# Side-chain swaps in a minibinder against a Sphingomonadales haloacid dehalogenase

The surface that the binder covers on this haloacid dehalogenase from Sphingomonadales includes a largely hydrophobic helical face bordered by basic residues, a polar hollow, and a groove between two β-strands. The 71-residue starting binder lays two helices on the helical face, runs an aspartate-rich loop toward the hollow, and fills the groove with a strand of its own. All structures and binding outcomes described here are computed, not measured.

Target sequence: MDRTVTVAPTFTPFLVHMAARDGGWRMAMLPFWLLAMLGYKLGLYGRDGLKRFGLWLMVGGEVRNPRLQPSIDAFVDRQMARNIRPGALQQIARDRASGVLLVLLTAAPEIYAAAMADRLGFAVCIATRHKRTASGALLAEIDGRNNYGAEKVRRTEDWLRESGLDRGELLITAYTDHASDAPILDFADQGVLVGRFARPSARWQQVGWGK

Starting binder: MSKKERKKFLKRIFFDIFLEFVLIYFFLNGYSAEDYEDFRYDFYDYFGGDDDDDDDDDDDDDDGFLAIQPQ

This is the structural model for those sequences.
Amino acid sequence: MDRTVTVAPTFTPFLVHMAARDGGWRMAMLPFWLLAMLGYKLGLYGRDGLKRFGLWLMVGGEVRNPRLQPSIDAFVDRQMARNIRPGALQQIARDRASGVLLVLLTAAPEIYAAAMADRLGFAVCIATRHKRTASGALLAEIDGRNNYGAEKVRRTEDWLRESGLDRGELLITAYTDHASDAPILDFADQGVLVGRFARPSARWQQVGWGK
Amino acid sequence: MSKKERKKFLKRIFFDIFLEFVLIYFFLNGYSAEDYEDFRYDFYDYFGGDDDDDDDDDDDDDDGFLAIQPQ
């Protein structure tokens, strides 16, 4: 999702958008979020801990429920209006017209990634999962692992199995913004890098997709 | 890693830090969350699509989708 379908990454903008709700008192927590980002970049803790802390700090203990849903929907509406690569929309439209099964595969939280997948026309969304309350609200805590690197392959294999699909009978093309997404690129039959690149990849096709 | 690649890597780290300082600036001067989002979209449109080098250290860079069809 991030920087493959979207122009800009979505996580920090989501935190700020949600913190600005209800008079914006959570915006006073912004310095602590910025310190957490620096600590992460210095290697003091992992990506999962950073995401959990940011969500708890800027959104709260519950990160999706009926009260929060209008704010989440407003964020998704802005992403759809301003933050989508034109070439991504064209490719999605071509693939849908050809009967291709489109699966969004993202480290972004399911909190808002599922709604984006639906609006974009993805049949399936495989995003970072969150723990749930009995009433179905989402918590800041990640359920399992951040959907990053090798976890994307594991989640894809699990989904194929649960869906009764045989990997050997499928042609899978992976679209990603970085060659560092090597686990899913190696798992796929074809890999496509999205962005503007100085030099041709030795292994994978490259497309610009605008913006 | 070449000198050019190291310079681009360091530029990307300062790129992220710059956006964090811009966020602080917008907050302290009473700008809305939407004003920050608009700045961020224009910033990535102008600088994020400039040049032909990629960084692999951004925690938001490892995202995509799958297109699946019968062989």
């Amino acid at each position: 999702m991030d920087r493959t379908v979207t122009v800009a990454p979505t996580f920090t903008p989501f935190l700020v958008h949600m913190a600005a709700r209800d008079g914006g008192w959570r915006m006073a927590m912004l310095p602590f979020w910025l310190l957490a980002m620096l600590g992460y970049k210095l290697g003091l803790y992992g990506r999962d801990g950073l995401k959990r802390f940011g969500l708890w700090l800027m959104v709260g203990g519950e990160v999706r429920n009926p009260r929060l849903q209008p704010s989440i929907d407003a964020f998704v509406d802005r992403q759809m209006a301003r933050n989508i690569r034109p070439g991504a929309l064209q490719q999605i439209a071509r693939d849908r017209a050809s009967g291709v099964l489109l699966v969004l595969l993202t480290a972004a939280p399911e909190i808002y990634a599922a709604a984006m997948a639906d609006r974009l026309g993805f049949a399936v969304c495989i995003a970072t999962r969150h723990k749930r309350t009995a009433s179905g609200a989402l918590l800041a805590e990640i359920d399992g692992r951040n959907n990053y690197g090798a976890e994307k392959v594991r989640r894809t294999e699990d989904w194929l199995r649960e869906s009764g699909l045989d990997r050997g009978e499928l042609l899978i093309t992976a679209y990603t913004d970085h060659a560092s997404d090597a686990p899913i690129l190696d798992f796929a039959d074809q890999g496509v890098l999205v962005g503007r690149f100085a030099r041709p990849s030795a292994r994978w096709q490259q497309v610009g997709w605008g913006k | 890693m070449s000198k050019k690649e190291r310079k681009k890597f360091l530029k990307r780290i300062f790129f992220d830090i710059f956006l964090e300082f811009v966020l602080i600036y917008f907050f302290l001067n009473g700008y809305s969350a939407e004003d920050y989002e608009d700045f961020r979209y224009d910033f990535y449109d102008y600088f994020g699509g400039d040049d032909d080098d990629d960084d692999d250290d951004d925690d938001d860079d490892d995202d995509g989708f799958l297109a699946i069809q019968p062989q």

Each step modifies the current lead, which is initially the starting binder. Swapped residues always belong to the binder.

## 1. Asp38 to Tyr

Set against the current lead, the Tyr38 variant is predicted to bind less well. Asp38, in the second helix, forms salt bridges with target Arg78 and Arg82. Tyrosine lacks the charge for these, a plausible cause, but the variant has no reliable pose in which to check. The swap is dropped.

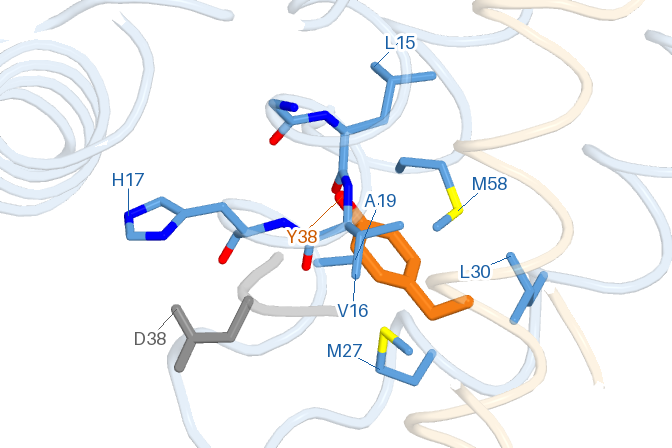
Asp38 to Tyr, with the variant laid onto the earlier pose near target Val16, His17, Met27 and Leu30 (old side chain gray, new one orange, target residues blue). Here and below, any dashes link polar atoms that lie close in one sampled model; only those that persist from model to model count as bonds in the text.

## 2. Asp38 to Asn, Asp53 to Arg, Asp62 to Ile and Asp63 to Val

With these swaps, predicted affinity falls. Besides the Asp38 salt bridges, they remove the side-chain hydrogen bonds from loop residue Asp62 to target Tyr148 and Ser180, and the salt bridge from Asp63, which begins the strand, to target Lys152. Asp53 only grazes target Arg199. The variant cannot be placed with confidence, no single swap can be blamed, and none is kept.

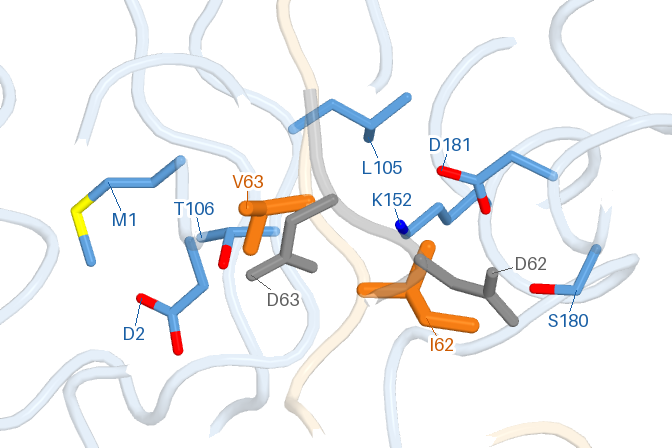
Asp63 to Val and Asp62 to Ile, with target Asp2, Thr106, Lys152 and Ser180.

## 3. Asp63 to Leu

This swap is predicted to leave binding about as it is. Asp63 pairs with target Lys152 and hydrogen-bonds to Thr106, but lies close to the like charge of target Asp2. Leu63 instead rests against target Val5, Thr6, Leu104, Thr106 and Met116. Hydrophobic packing may offset the lost polar bonds. The current lead stands.

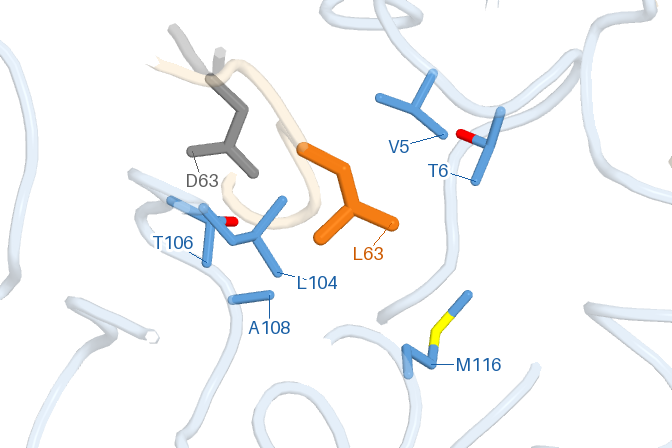
Asp63 to Leu, with the old binder laid onto the new pose beside target Val5, Leu104, Thr106 and Met116.

## 4. Asp52 to Gln

The Gln52 variant is expected to keep roughly the affinity of the current lead. Asp52, in the loop, only brushes target Phe197, Ala198 and Arg199, and glutamine finds no lasting partner. There seems to be little here to lose, and the swap is not adopted.

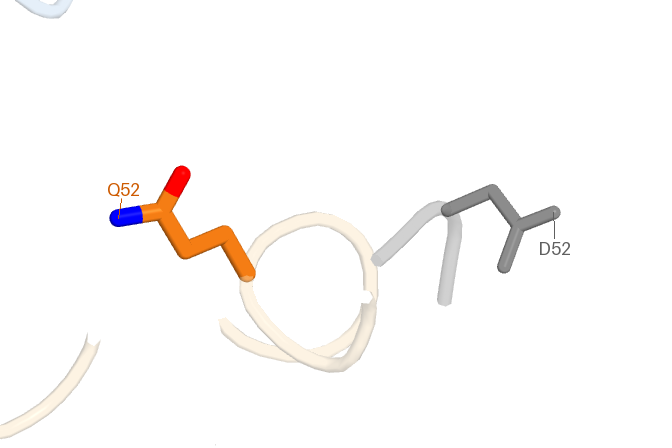
Asp52 to Gln, with the old binder laid onto the new pose and no target residue near enough to draw.

## 5. Glu20 to Leu

Leu20 versus the current lead: about equivalent in predicted binding. In the first helix, Glu20 lies against target Leu34 and Met37, whereas leucine keeps only the Leu34 contact. Its better match to a nonpolar patch may be cancelled by that lost packing. Glu20 stays.

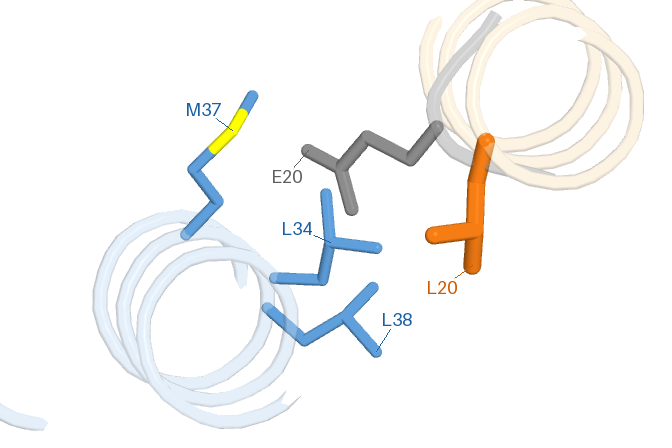
Glu20 to Leu, with target Leu34, Met37 and Leu38.

## 6. Gly48 to Glu

Compared with the current lead, the Glu48 variant is indistinguishable in modelled binding. Gly48, in the second helix, offers a backbone hydrogen bond to target Arg3. Glutamate forms salt bridges with target Arg3 and Arg85 and reaches Arg196. The charges match, but the cost of stripping water from them may absorb the gain. The swap is set aside.

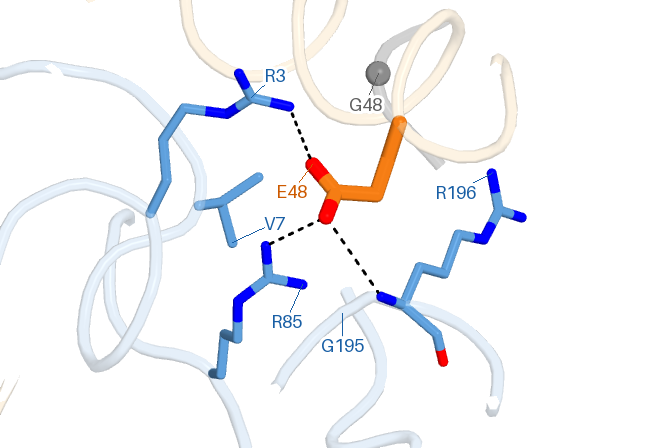
Gly48 to Glu, with target Arg3, Arg85 and Arg196.

## 7. Ile17 to Phe

With Phe17, predicted affinity stays about where it was. Ile17, in the first helix, barely reaches target Leu38, and the larger ring settles against it. Binder Asp42 also gains a salt bridge to target Arg82. The added contacts bring no evident benefit, and Ile17 remains.

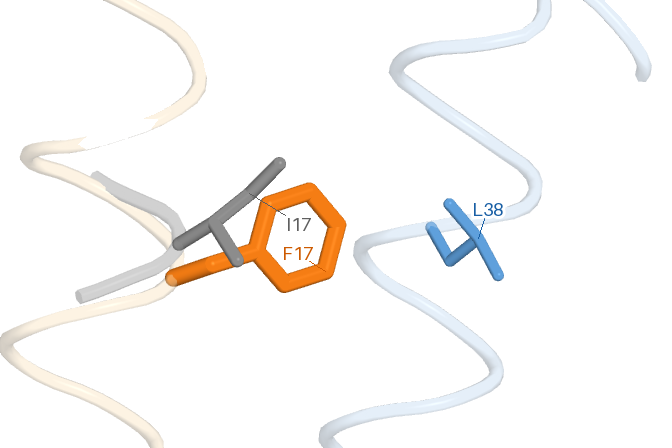
Ile17 to Phe, with target Leu38.

## 8. Arg12 to Lys, Glu34 to Asp, Tyr36 to Met and Asp56 to Ser

Together, these swaps leave computed binding essentially unchanged. In the second helix, Asp34 adds a salt bridge to target Arg78, which Glu34 merely leans on, and position 36 moves from target Val16 to Met27. Positions 12 and 56 remain marginal. Binder Leu23 loses its packing on target Val16 and Leu30, so gains and losses may balance. None of the swaps is kept.

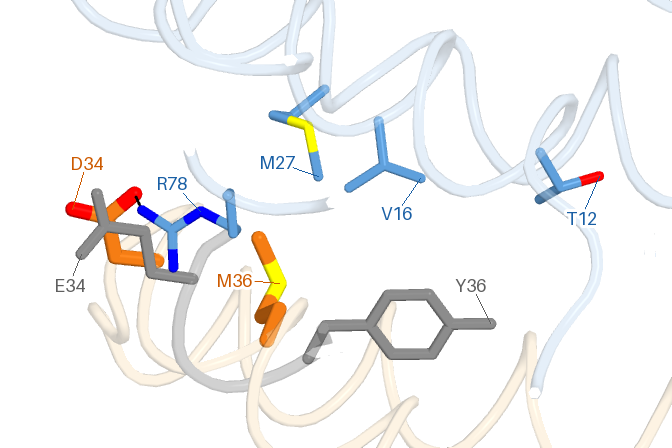
Glu34 to Asp and Tyr36 to Met, with target Thr12, Val16, Met27 and Arg78.

## 9. Asp56 to Asn

The Asn56 variant is expected to retain about the same affinity. Asp56 skims target His178 from the loop, and asparagine makes no persistent contact. The charge here appears dispensable, and the current lead is unchanged.

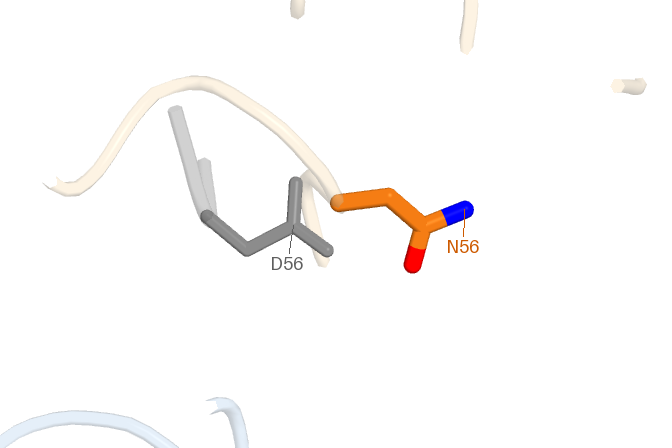
Asp56 to Asn, with the old binder laid onto the new pose and no target residue within drawing range.

## 10. Asp63 to Arg

Arg63 versus the current lead: weaker predicted binding. The aspartate's salt bridge to target Lys152 is forfeited, and no dependable pose emerges. Since leucine is tolerated here, that loss alone is an unlikely explanation. A long, positive side chain may fit poorly in a close-packed site beside the lysine. The swap is discarded.

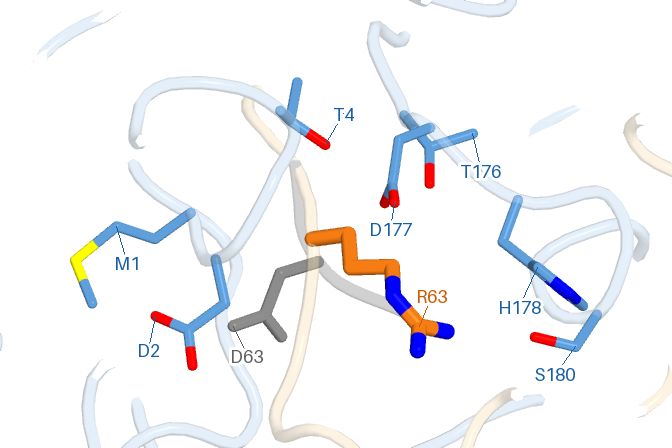
Asp63 to Arg, with target Met1, Asp2, Thr4, Thr176 and Asp177.

## 11. Asp45 to Glu

Set beside the current lead, the Glu45 variant is predicted to bind about equally well. Asp45, in the second helix, is only just within reach of target Val7, Arg196 and Lys211. The longer glutamate rests on Lys211 without forming a salt bridge, apparently too small a change to matter. Asp45 stays.

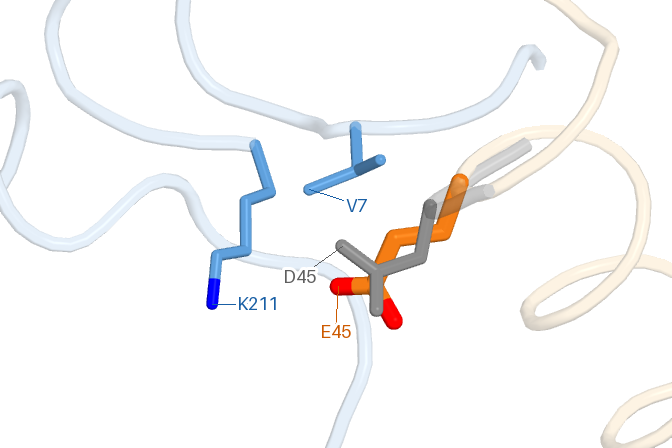
Asp45 to Glu, with target Val7 and Lys211.

## 12. Leu66 to Phe

With Phe66, predicted affinity rises. Leu66 points from the strand into a pocket lined by target Leu105, Thr156, Ile172, Ala174 and Ile184. Phenylalanine keeps these contacts and the backbone pairing with target Val103, and also reaches Phe187. The ring probably fills this mostly hydrophobic pocket more completely, although nearby contacts shift too, with binder Asp62 gaining a salt bridge to target Lys152. This variant becomes the current lead.

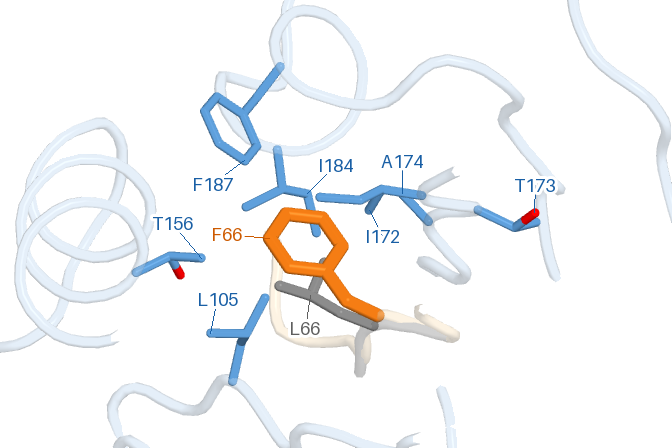
Leu66 to Phe, with target Leu105, Thr156, Ile172, Ile184 and Phe187.

## 13. Ile17 to Val

This swap greatly strengthens predicted binding. Ile17 has no steady partner in the current lead, whereas the smaller valine sits against target Met37 and Leu38. Binder Phe21 gains contact with target Leu34, and binder Glu37 with target Ala8. A shorter side chain may let the helices seat more closely, which would fit the lack of gain from phenylalanine, though the contacts do not fully explain so large an effect. Val17 joins Phe66 in the current lead.

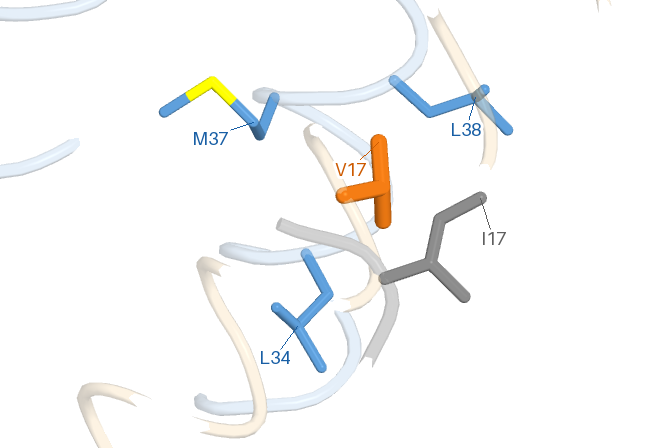
Ile17 to Val, with target Leu34, Met37 and Leu38.

## 14. Asp53 to Pro, Asp62 to His, Gly64 to Ser and Gln69 to Arg

This variant is expected to gain affinity. His62 gives up the aspartate's salt bridge to target Lys152, but bonds to that lysine through its backbone, hydrogen-bonds to target Asp177 and lies against His178. Ser64 preserves the strand pairing with target Leu105 while adding packing on Thr176 and a hydrogen bond to Asp181. Position 53 stays clear of the target, and Arg69 repeats the glutamine's contacts with target Leu171.

Hydrogen-bond donors plausibly suit these target aspartates, but no swap is tested alone, so the credit belongs to the set. All of them enter the current lead.

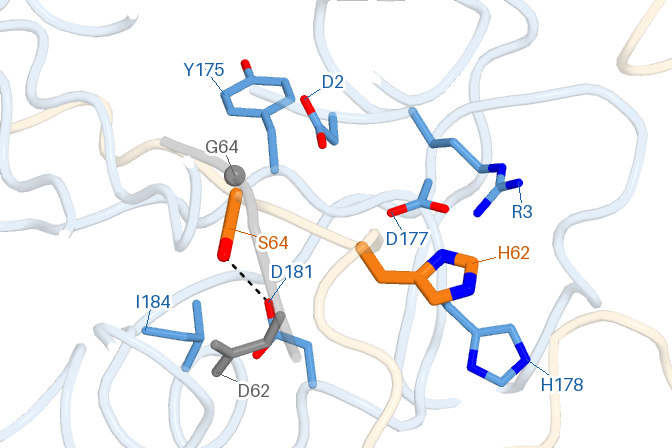
Asp62 to His and Gly64 to Ser, with the old binder laid onto the new pose beside target Asp177, His178 and Asp181.

## 15. Ile13 to Tyr, Leu28 to Asn, Asp38 to Met and Asp56 to Glu

This variant versus the current lead: far weaker predicted binding. In the first helix, Ile13 rests on target Lys41 and Leu42, while tyrosine shifts to Met37, Leu38 and Lys41. Asn28 abandons the leucine's packing on target Val16 and Met27. Met38 loses the aspartate's salt bridge, which by now is to target Arg196, and Glu56 picks up target His178 and Ser180.

Binder Asp16 also loses target Lys41, and binder Val17 loses target Met37. Disturbed helix packing is a likely cause, but the swaps cannot be separated. All are dropped.

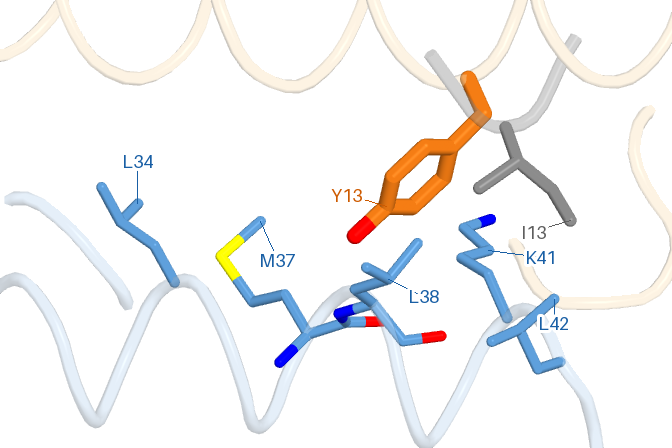
Ile13 to Tyr, with target Met37, Leu38, Lys41 and Leu42.

## 16. Glu20 to Arg, Glu37 to Val, Asp54 to Gln and Phe65 to Tyr

Measured against the current lead in the model, this variant is predicted to bind far less well. Arg20 loses the glutamate's hydrogen bond to target Thr12 and its packing on Leu34 and Met37. Val37 gives up a salt bridge to target Arg3 and packing on Val7 and Ala8, and Gln54 leaves target His178. Tyr65 keeps the phenylalanine's contacts, including target Leu102, Phe122, Tyr175 and Trp209.

The pose shifts, pulling binder Ile13 and Asp16 off target Lys41. This points toward the helix swaps, though none is isolated and a cost from burying the tyrosine hydroxyl cannot be excluded. The current lead stands.

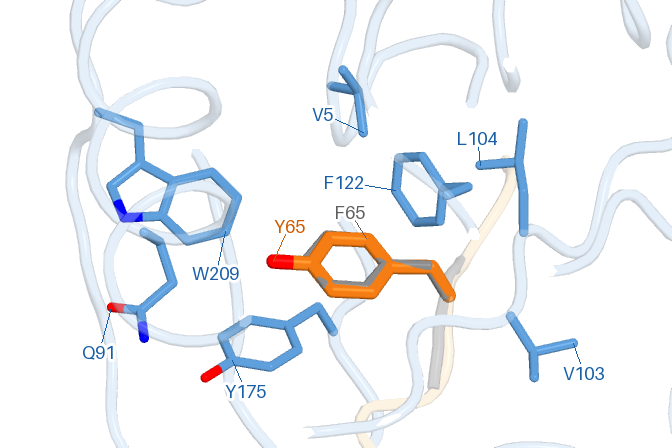
Phe65 to Tyr, with target Val5, Leu104, Phe122, Tyr175 and Trp209.

## The resulting design

The best design is the lead from step 14, carrying Val17, Pro53, His62, Ser64, Phe66 and Arg69. It is predicted to bind far better than the starting binder, with a confidently modelled interface.

Final binder: MSKKERKKFLKRIFFDVFLEFVLIYFFLNGYSAEDYEDFRYDFYDYFGGDDDPDDDDDDDDHDSFFAIRPQ

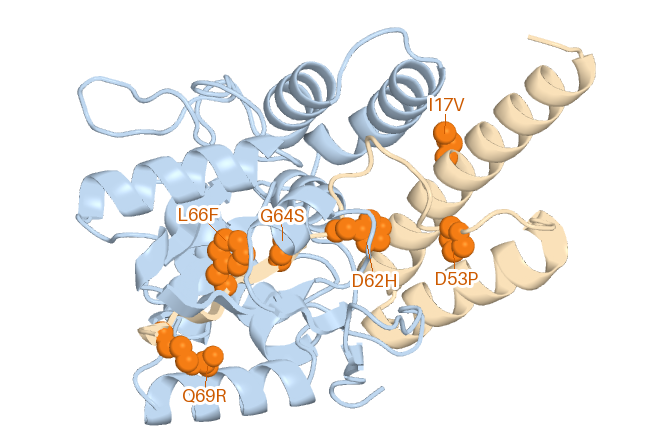
The whole final complex, with the target pale blue, the binder pale orange and side chains that differ from the start as orange spheres.

## What this target wants from a binder

The predictions favor a strand that pairs with the backbone of target Leu101 to Leu105 on one side and Leu171 to Tyr175 on the other. Binder Phe65, Phe66 and Ile68 supply its hydrophobic packing, with an aromatic ring preferred over leucine at 66. At the strand's entrance, aspartate or leucine serves at 63. His62 and Ser64, favored as part of a set, offer hydrogen bonds to target Asp177 and Asp181.

On the helical face, the predictions favor compact valine at binder position 17, alongside nonpolar Ile13, Phe21, Ile24, Phe27 and Leu28. Binder Asp16, Glu37 and Asp38 meet target Lys41, Arg3 and Arg196 in the final model, and every variant that replaces Asp38 fares worse.

The models argue against tyrosine at 38, arginine at 63, and combined swaps that strip the helices of packing and acidic side chains. The single swaps tried at binder positions 45, 48, 52 and 56 offer no predicted gain, even when they add salt bridges.